# Nanobody designs against a Bacillota low molecular weight protein-tyrosine-phosphatase

The surface covered by the nanobody was a largely hydrophobic patch of helices and strands, bordered by charged and polar side chains and a loop near the end of the chain. It belonged to the target, a low molecular weight protein-tyrosine-phosphatase from Bacillota.

Target sequence: MTKILFVCHGNICRSPMAEFVMKDLVKKAGLESEFLIESAATSTEEIGNPVYPPARRKLAEHGIDCAGKTARQLRNEDYERYDLLIGMDRANLRNMHRICGGDFDGKLHLLMEFTDRPGDVA

Starting nanobody: QVQLVETGGGLVQPGGSLRLSCAASGFTLNGGLMGWARQVPGKGLEWVSYIIFGGPAYYQDSVKGRFTISRDNAKSTVYLQMNSLKPEDTAVYYCATVIPDIEGATVRESWGQGTQVTVSS

In silico complex, binder last:
């Protein structure tokens, strides 16, 4: 089982979008039982709030249901619980390092690390 | 248009080795899921090995320690090194990708045409 945690500031938009798109990805691949995919926030501002309505509507347009998801905070123990912790921007990544107490096992990543590099396309 | 081309299948004796290659065109291998599934006679399609987000490789329990997935990003190619092959590994092996579009709230999947691996004495 592969365990992935997406992280953003509030956990109501970017990281829930990543969570539910990736859940749909593994479901379509027939791998739903092989993954644990969740998301969390670097802050407390939105704890307990549902996914931001425009993001929820966008997911629903593609048949992806995020009902029941509420924002939760990233905790230090999440570092050991997950195999990959992926931040949405550089501020997320800095805060993840702070909250997790470092990255001795190389689990903290930025989502951009998995996109095309501009110089590689030319 | 993502295109996936598998090569490297064939007939091999039990205990032998094969290396499967999957060349991808139309995108670079950097996000989502890419890996290998197989269709064993009399069984459904099953995932064998994959890499997601360039993270740790996953292996089905029946192939752990015998199969190794790797990738060469410069060639947009994923490999499956298959060692200590057994008759039960006989299957059509498919390369596949599942690519997320997070902002678009969707995924795109692509499958190769498959390559036959036969393990027989």
């Amino acid at each position: 089982m592969t365990k992935i945690l997406f992280v953003c500031h509030g956990n109501i938009c970017r990281s829930p979008m990543a969570e539910f798109v990736m859940k749909d990805l593994v479901k379509k691949a027939g791998l739903e039982s092989e993954f644990l995919i969740e998301s969390a926030a670097t802050s407390t501002e939105e704890i307990g709030n549902p996914v931001y309505p425009p993001a929820r509507r966008k997911l629903a347009e593609h048949g992806i249901d995020c009902a029941g998801k509420t924002a939760r905070q990233l905790r230090n123990e999440d570092y050991e619980r997950y195999d990959l912790l992926i931040g949405m921007d550089r501020a997320n990544l800095r805060n993840m390092h702070r909250i997790c107490g470092g990255d001795f096992d190389g689990k903290l990543h930025l989502l951009m690390e998995f996109t095309d590099r501009p110089g590689d396309v030319a | 248009q993502v295109q996936l081309v598998e090569t490297g299948g064939g007939l091999v004796q039990p205990g032998g080795s094969l290396r499967l290659s999957c060349a991808a065109s139309g995108f670079t291998l950097n996000g989502g899921l890419m890996g290998w599934a197989r269709q064993v006679p009399g069984k459904g399609l099953e995932w064998v090995s994959y890499i997601i987000f360039g993270g740790p490789a996953y292996y089905q329990d029946s192939v752990k320690g015998r199969f190794t997935i790797s990738r060469d990003n410069a060639k947009s190619t994923v490999y499956l090194q298959m060692n200590s092959l057994k008759p039960e590994d006989t299957a059509v092996y498919y390369c596949a990708t599942v690519i997320p579009d997070i902002e678009g709230a969707t995924v795109r999947e692509s499958w190769g045409q498959g390559t036959q691996v036969t393990v027989s004495s």

All structures were computer models, and the binding effects were predicted from them rather than measured. Each design was made from, and compared with, the best one so far, called the template. Mutations always refer to the binder, and numbering runs sequentially along each chain, without an antibody scheme.

## 1. T28N

With T28N in the binder, predicted binding to the target went up. In CDR1, threonine had made no lasting contact. Asparagine hydrogen-bonded to the backbone of target E113 and T115, rested against target F114, and used its own backbone to bond with target D116. Its amide probably suited the loop's exposed peptide groups. This design became the template.

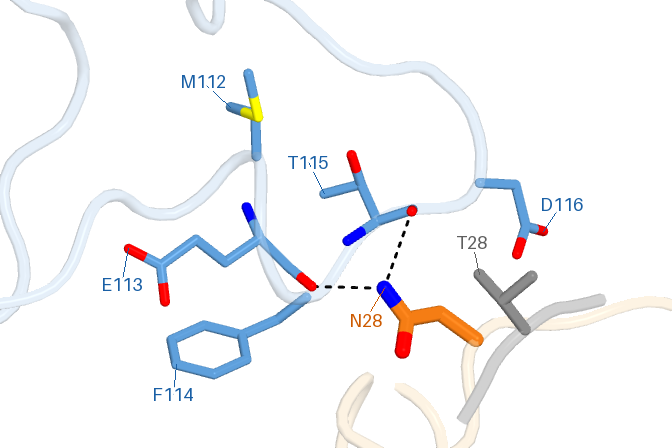
T28N near target E113, F114, T115 and D116, with the old binder laid onto the new pose, the old side chain gray, the new one orange and target residues blue. Throughout, dashed lines are the polar contacts of just the one model drawn; the description keeps to bonds found in a majority of the models.

## 2. I102V

I102V was annotated as a much worse predicted binder. The CDR3 isoleucine had touched target M17, A18, V21 and L111, whereas valine reached only M17 and A18. Binder P100 also lost target L25. One carbon shorter, valine probably underfilled this hydrophobic site.

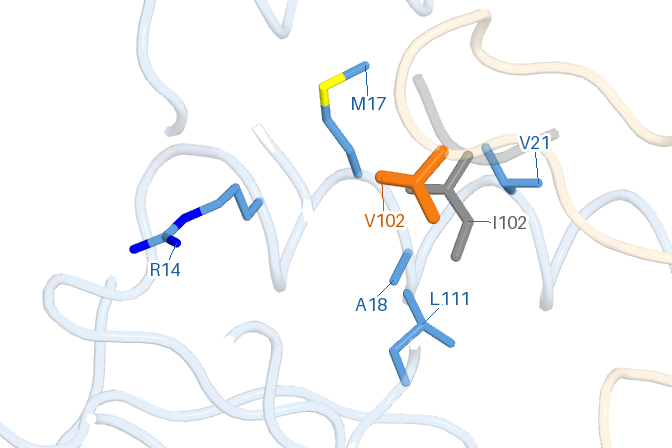
I102V beside target M17, A18, V21 and L111.

## 3. D101T

Per the model, D101T probably impaired recognition of the target severely. This CDR3 aspartate had only grazed target V21, and threonine made no persistent contact, so the contacts did not explain the loss.

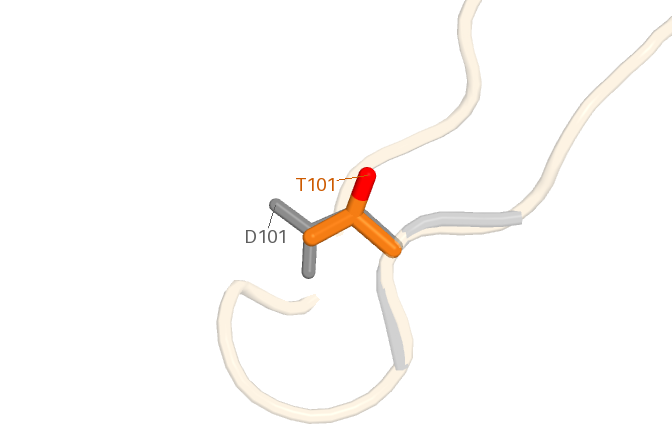
D101T, with no target residue near enough to draw.

## 4. I102F

I called I102F roughly neutral for predicted binding. The ring kept target A18, V21 and L111 and traded M17 for F6 and M22, while binder N28 lost its bond to target E113. The site apparently accepted a larger hydrophobic group without rewarding it, and the template kept isoleucine.

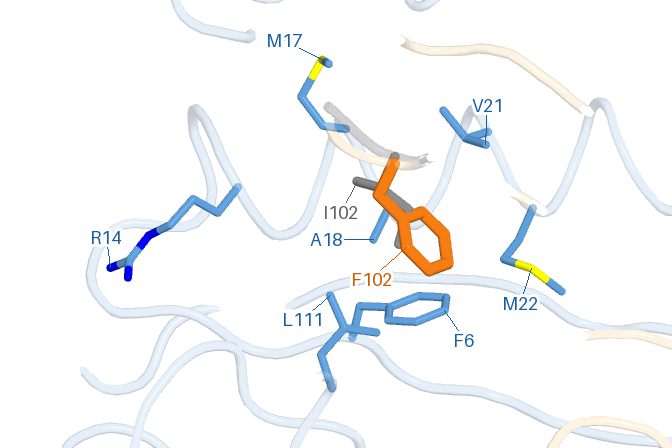
I102F among target F6, M17, A18, V21, M22 and L111.

## 5. I52D

I52D made predicted binding far weaker. In CDR2, isoleucine had sat against target I4, M22 and F35. The mutant could not be placed reliably, so its contacts were unknown. A likely cause was the cost of stripping water from a carboxylate among nonpolar side chains.

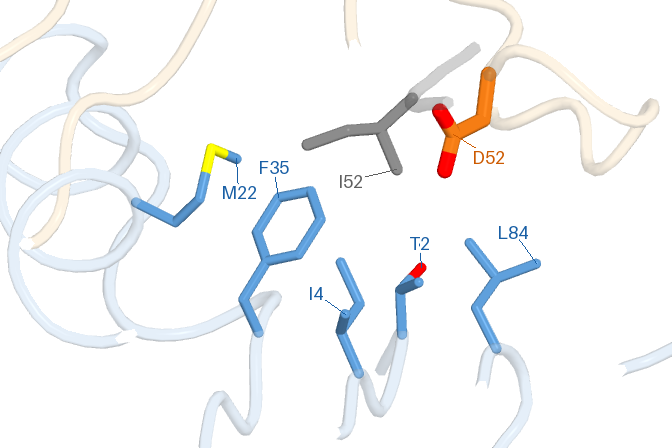
I52D laid onto the earlier design's pose, near target I4, M22 and F35.

## 6. V98F

When V98F was made, computed binding rose sharply. Valine at this CDR3 position had reached only target L25, while phenylalanine extended along the helix to K28 and A29, probably burying more nonpolar surface. Binder L33 gained target F35, and binder N28 lost its bond to target E113. The template now carried T28N and V98F.

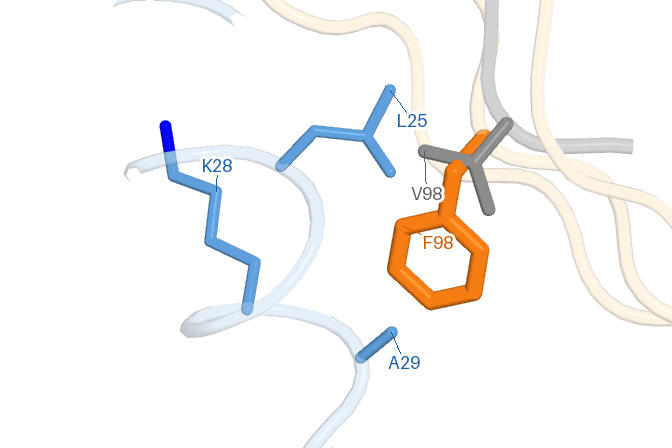
V98F beside target L25, K28 and A29.

## 7. Y50L and D101K

The annotation for Y50L with D101K was a much worse predicted binder. In CDR2, leucine kept tyrosine's contact with target L31 but lost F35. Binder position 101 went from brushing target V21 to brushing target D116. The pose shifted, and despite new contacts elsewhere, binder F98 left target K28 and A29. Neither mutation could be blamed alone.

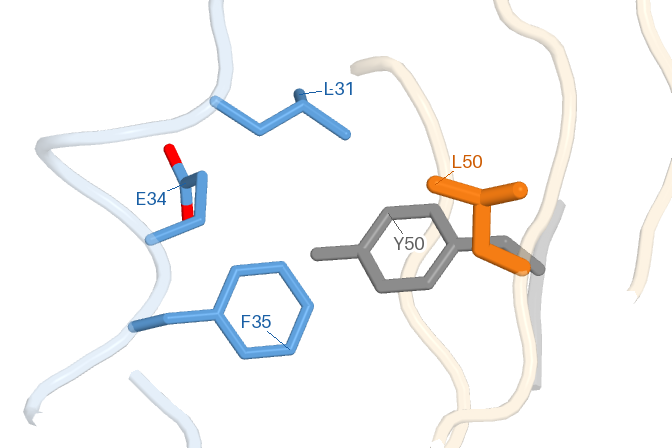
Y50L near target L31, E34 and F35.

## 8. Y50T

According to the model, Y50T probably impaired recognition. Tyrosine had covered target L31 and F35, but threonine scarcely reached L31. The small polar side chain seemed too short to span that hydrophobic pair.

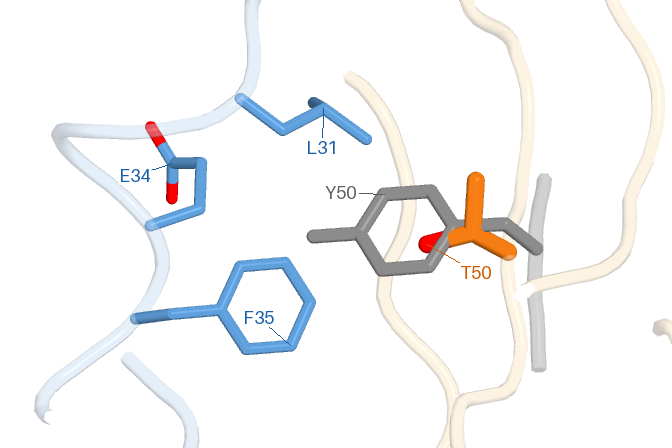
Y50T near target L31, E34 and F35.

## 9. G54V and I99R

I counted G54V with I99R a winner for predicted binding. In CDR2, valine met target H109 and F114, where glycine had made no stable contact. In CDR3, an isoleucine that skimmed target L25 gave way to an arginine salt-bridged to target D116.

Binder N28 also regained target E113, binder F53 added target I4, and binder L33 moved from target L25 and F35 to L31. Added packing, charge pairing or both could have helped. Both mutations joined the template.

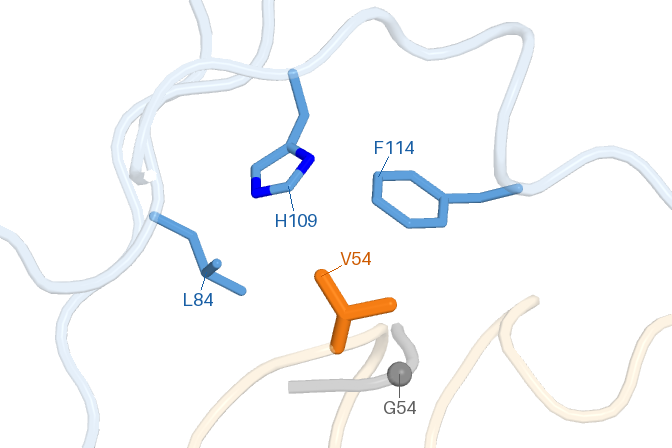
G54V beside target L84, H109 and F114.

## 10. L33A and V54T

L33A with V54T made modelled binding much weaker. In CDR1, alanine gave up leucine's contact with target L31 and only grazed target L25. Threonine did not hold valine's contacts with target H109 and F114. Binder Y50 lost target F35 and binder I52 lost target I4, although binder W47 and Y58 found new hydrogen-bond partners. Reduced hydrophobic packing was a plausible cause, with each mutation's share unresolved.

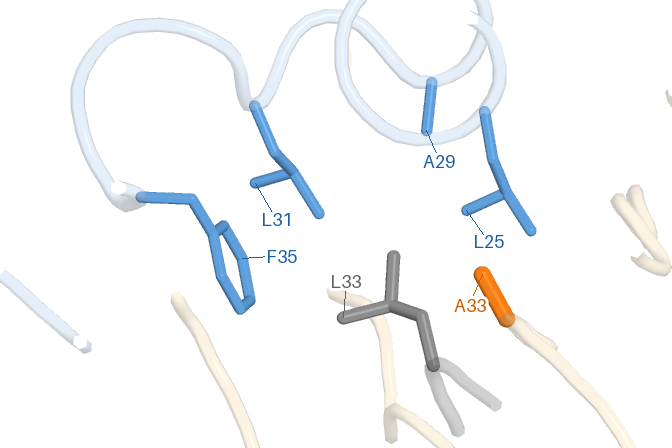
L33A near target L25, A29, L31 and F35.

## 11. F98K

With F98K in place, predicted binding went down. Lysine retained target L25 and A29, but both it and binder V107 lost target K28. A flexible, positive side chain was probably a poor substitute for a ring beside that target lysine.

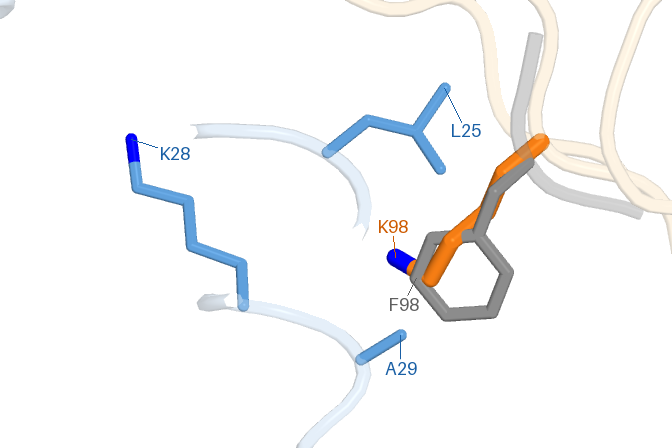
F98K beside target L25, K28 and A29.

## 12. Y58F

Y58F was annotated as probably neutral for computed binding. Either ring at this CDR2 position only brushed target E34, suggesting that the hydroxyl contributed little. The template stayed unchanged.

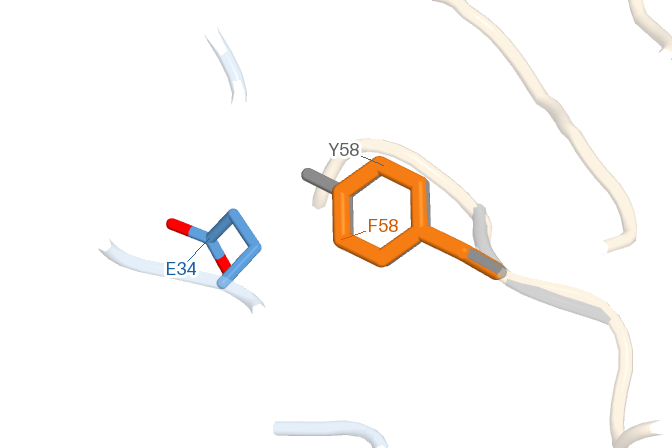
Y58F near target E34.

## 13. Y50F

Per the model, Y50F probably left recognition intact. Phenylalanine covered target L31 and F35 as tyrosine had, with some reshuffling of neighbouring contacts. Taken with Y50T, this suggested that the ring mattered more than the hydroxyl. The template kept tyrosine.

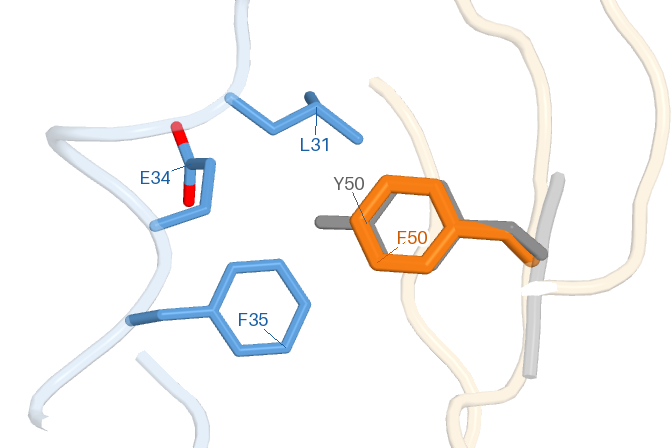
Y50F beside target L31, E34 and F35.

## 14. L33H and F53I

I called L33H with F53I a heavy loser for predicted binding. Binder L33 had touched target L31, and binder F53, in CDR2, had nestled among target I4, F6, M22, L84, I86 and F114. No dependable pose emerged for the mutant. Removing so embedded a ring was plausibly costly, but the more polar histidine could also have contributed.

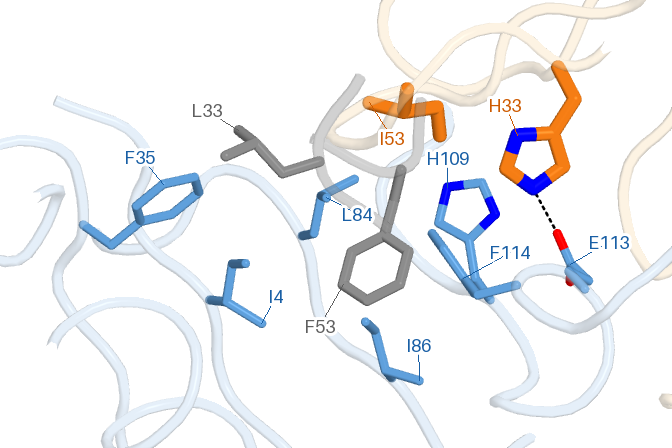
F53I and L33H with target I4, F35, L84, I86 and F114.

## 15. G31N

G31N made predicted binding little different. The CDR1 glycine had hardly reached target F114, while asparagine lay against target F114 and D116 and hydrogen-bonded to the latter. Binder I102 also gained target V21. The new bond may only have repaid the cost of displacing water, and the mutation was not kept.

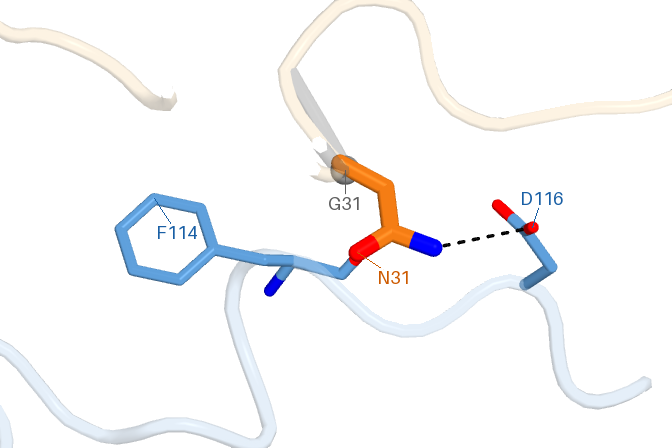
G31N beside target F114 and D116.

## 16. F98A

When F98A was made, expected binding fell. Alanine kept target L25 but lost K28 and A29, and binder V107 also lost target K28. Valine, lysine and alanine had each fared worse than phenylalanine, consistent with this helix favoring a broad nonpolar face.

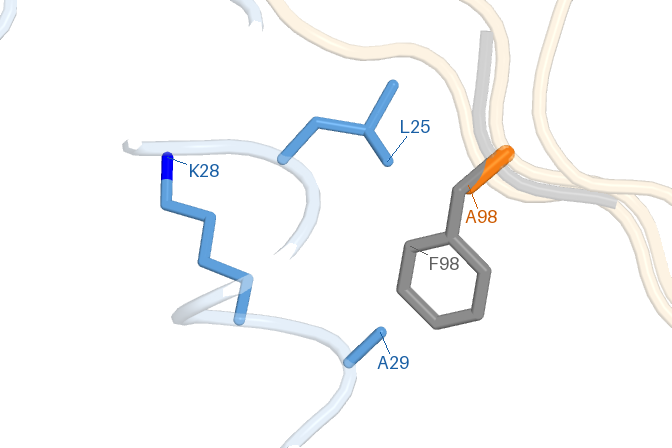
F98A near target L25, K28 and A29.

## 17. R99K and P100W

The annotation for R99K with P100W was a far worse predicted binder. Lysine preserved the salt bridge to target D116. The CDR3 proline had rested on target M22 and L25, whereas tryptophan reached target F6, A18, V21, M22 and L111 and hydrogen-bonded to the backbone of target F114.

However, binder N28, L33 and Y50 lost target E113, L31 and F35, respectively. The added bulk or lost proline rigidity may have disturbed the fit, though an effect of lysine could not be excluded.

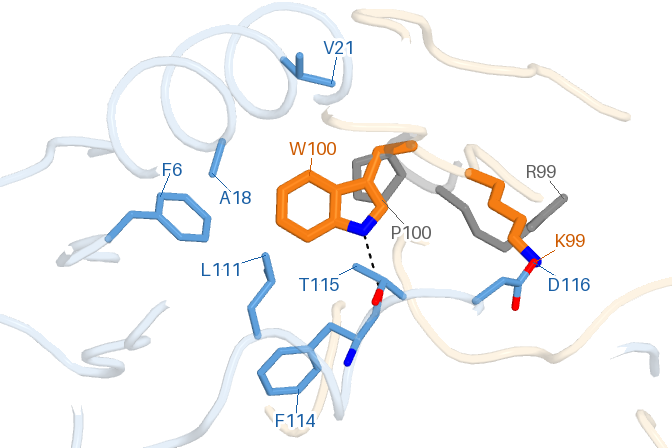
P100W and R99K with target F6, A18, V21, L111, F114 and D116.

## 18. V54N

In the model, V54N probably left recognition intact. Asparagine kept target F114 and replaced valine's packing against target H109 with a hydrogen bond, apparently an even exchange. The template kept valine.

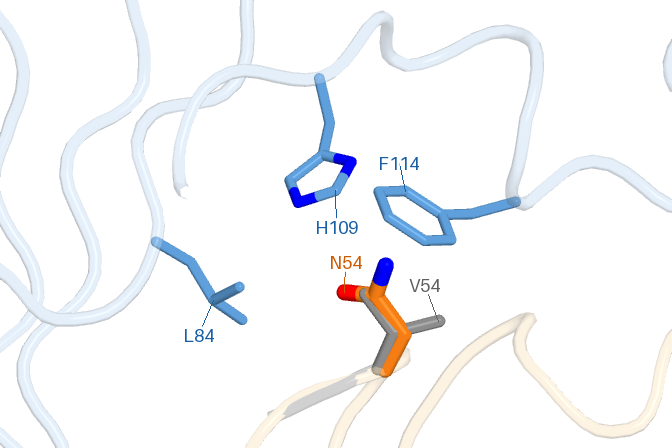
V54N beside target L84, H109 and F114.

## The final design and what the target favored

Design 9 was the best overall, carrying T28N, G54V, V98F and I99R. It was predicted to bind far better than the starting nanobody, with a confidently modelled interface.

Final sequence: QVQLVETGGGLVQPGGSLRLSCAASGFNLNGGLMGWARQVPGKGLEWVSYIIFVGPAYYQDSVKGRFTISRDNAKSTVYLQMNSLKPEDTAVYYCATFRPDIEGATVRESWGQGTQVTVSS

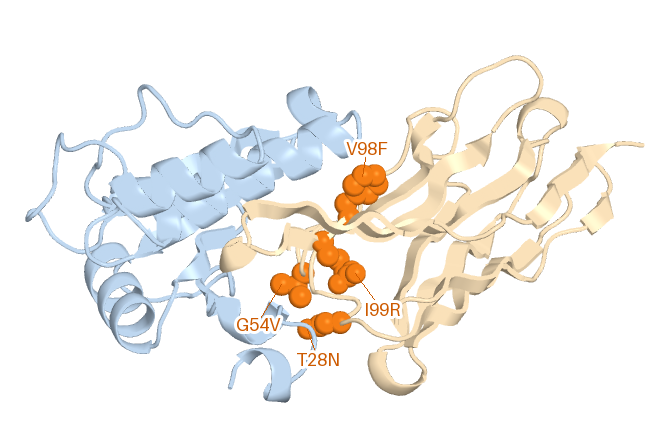
The whole final complex, with the target pale blue, the binder pale orange and side chains that differ from the start as orange spheres.

The predictions favored a well-filled hydrophobic centre. Binder I52 and F53 covered the target's strands and M22, while binder position 102 suited isoleucine or phenylalanine near target A18 and L111. Aromatic rings did best at binder position 98, along target L25, K28 and A29, and at binder position 50, over target L31 and F35.

At the target's E113 to D116 edge, the predictions favored polar partners: binder N28 for backbone hydrogen bonds, and possibly binder R99 for its salt bridge, although that gain was never separated from G54V. Binder position 54 accepted valine or asparagine.

In the binder, the predictions argued against aspartate at 52, threonine at 50 or 101, valine at 102, and small or positive side chains at 98. Binder L33, F53 and P100 seemed worth retaining, though they were replaced only in paired mutations. Extra contacts alone did not guarantee better predicted binding.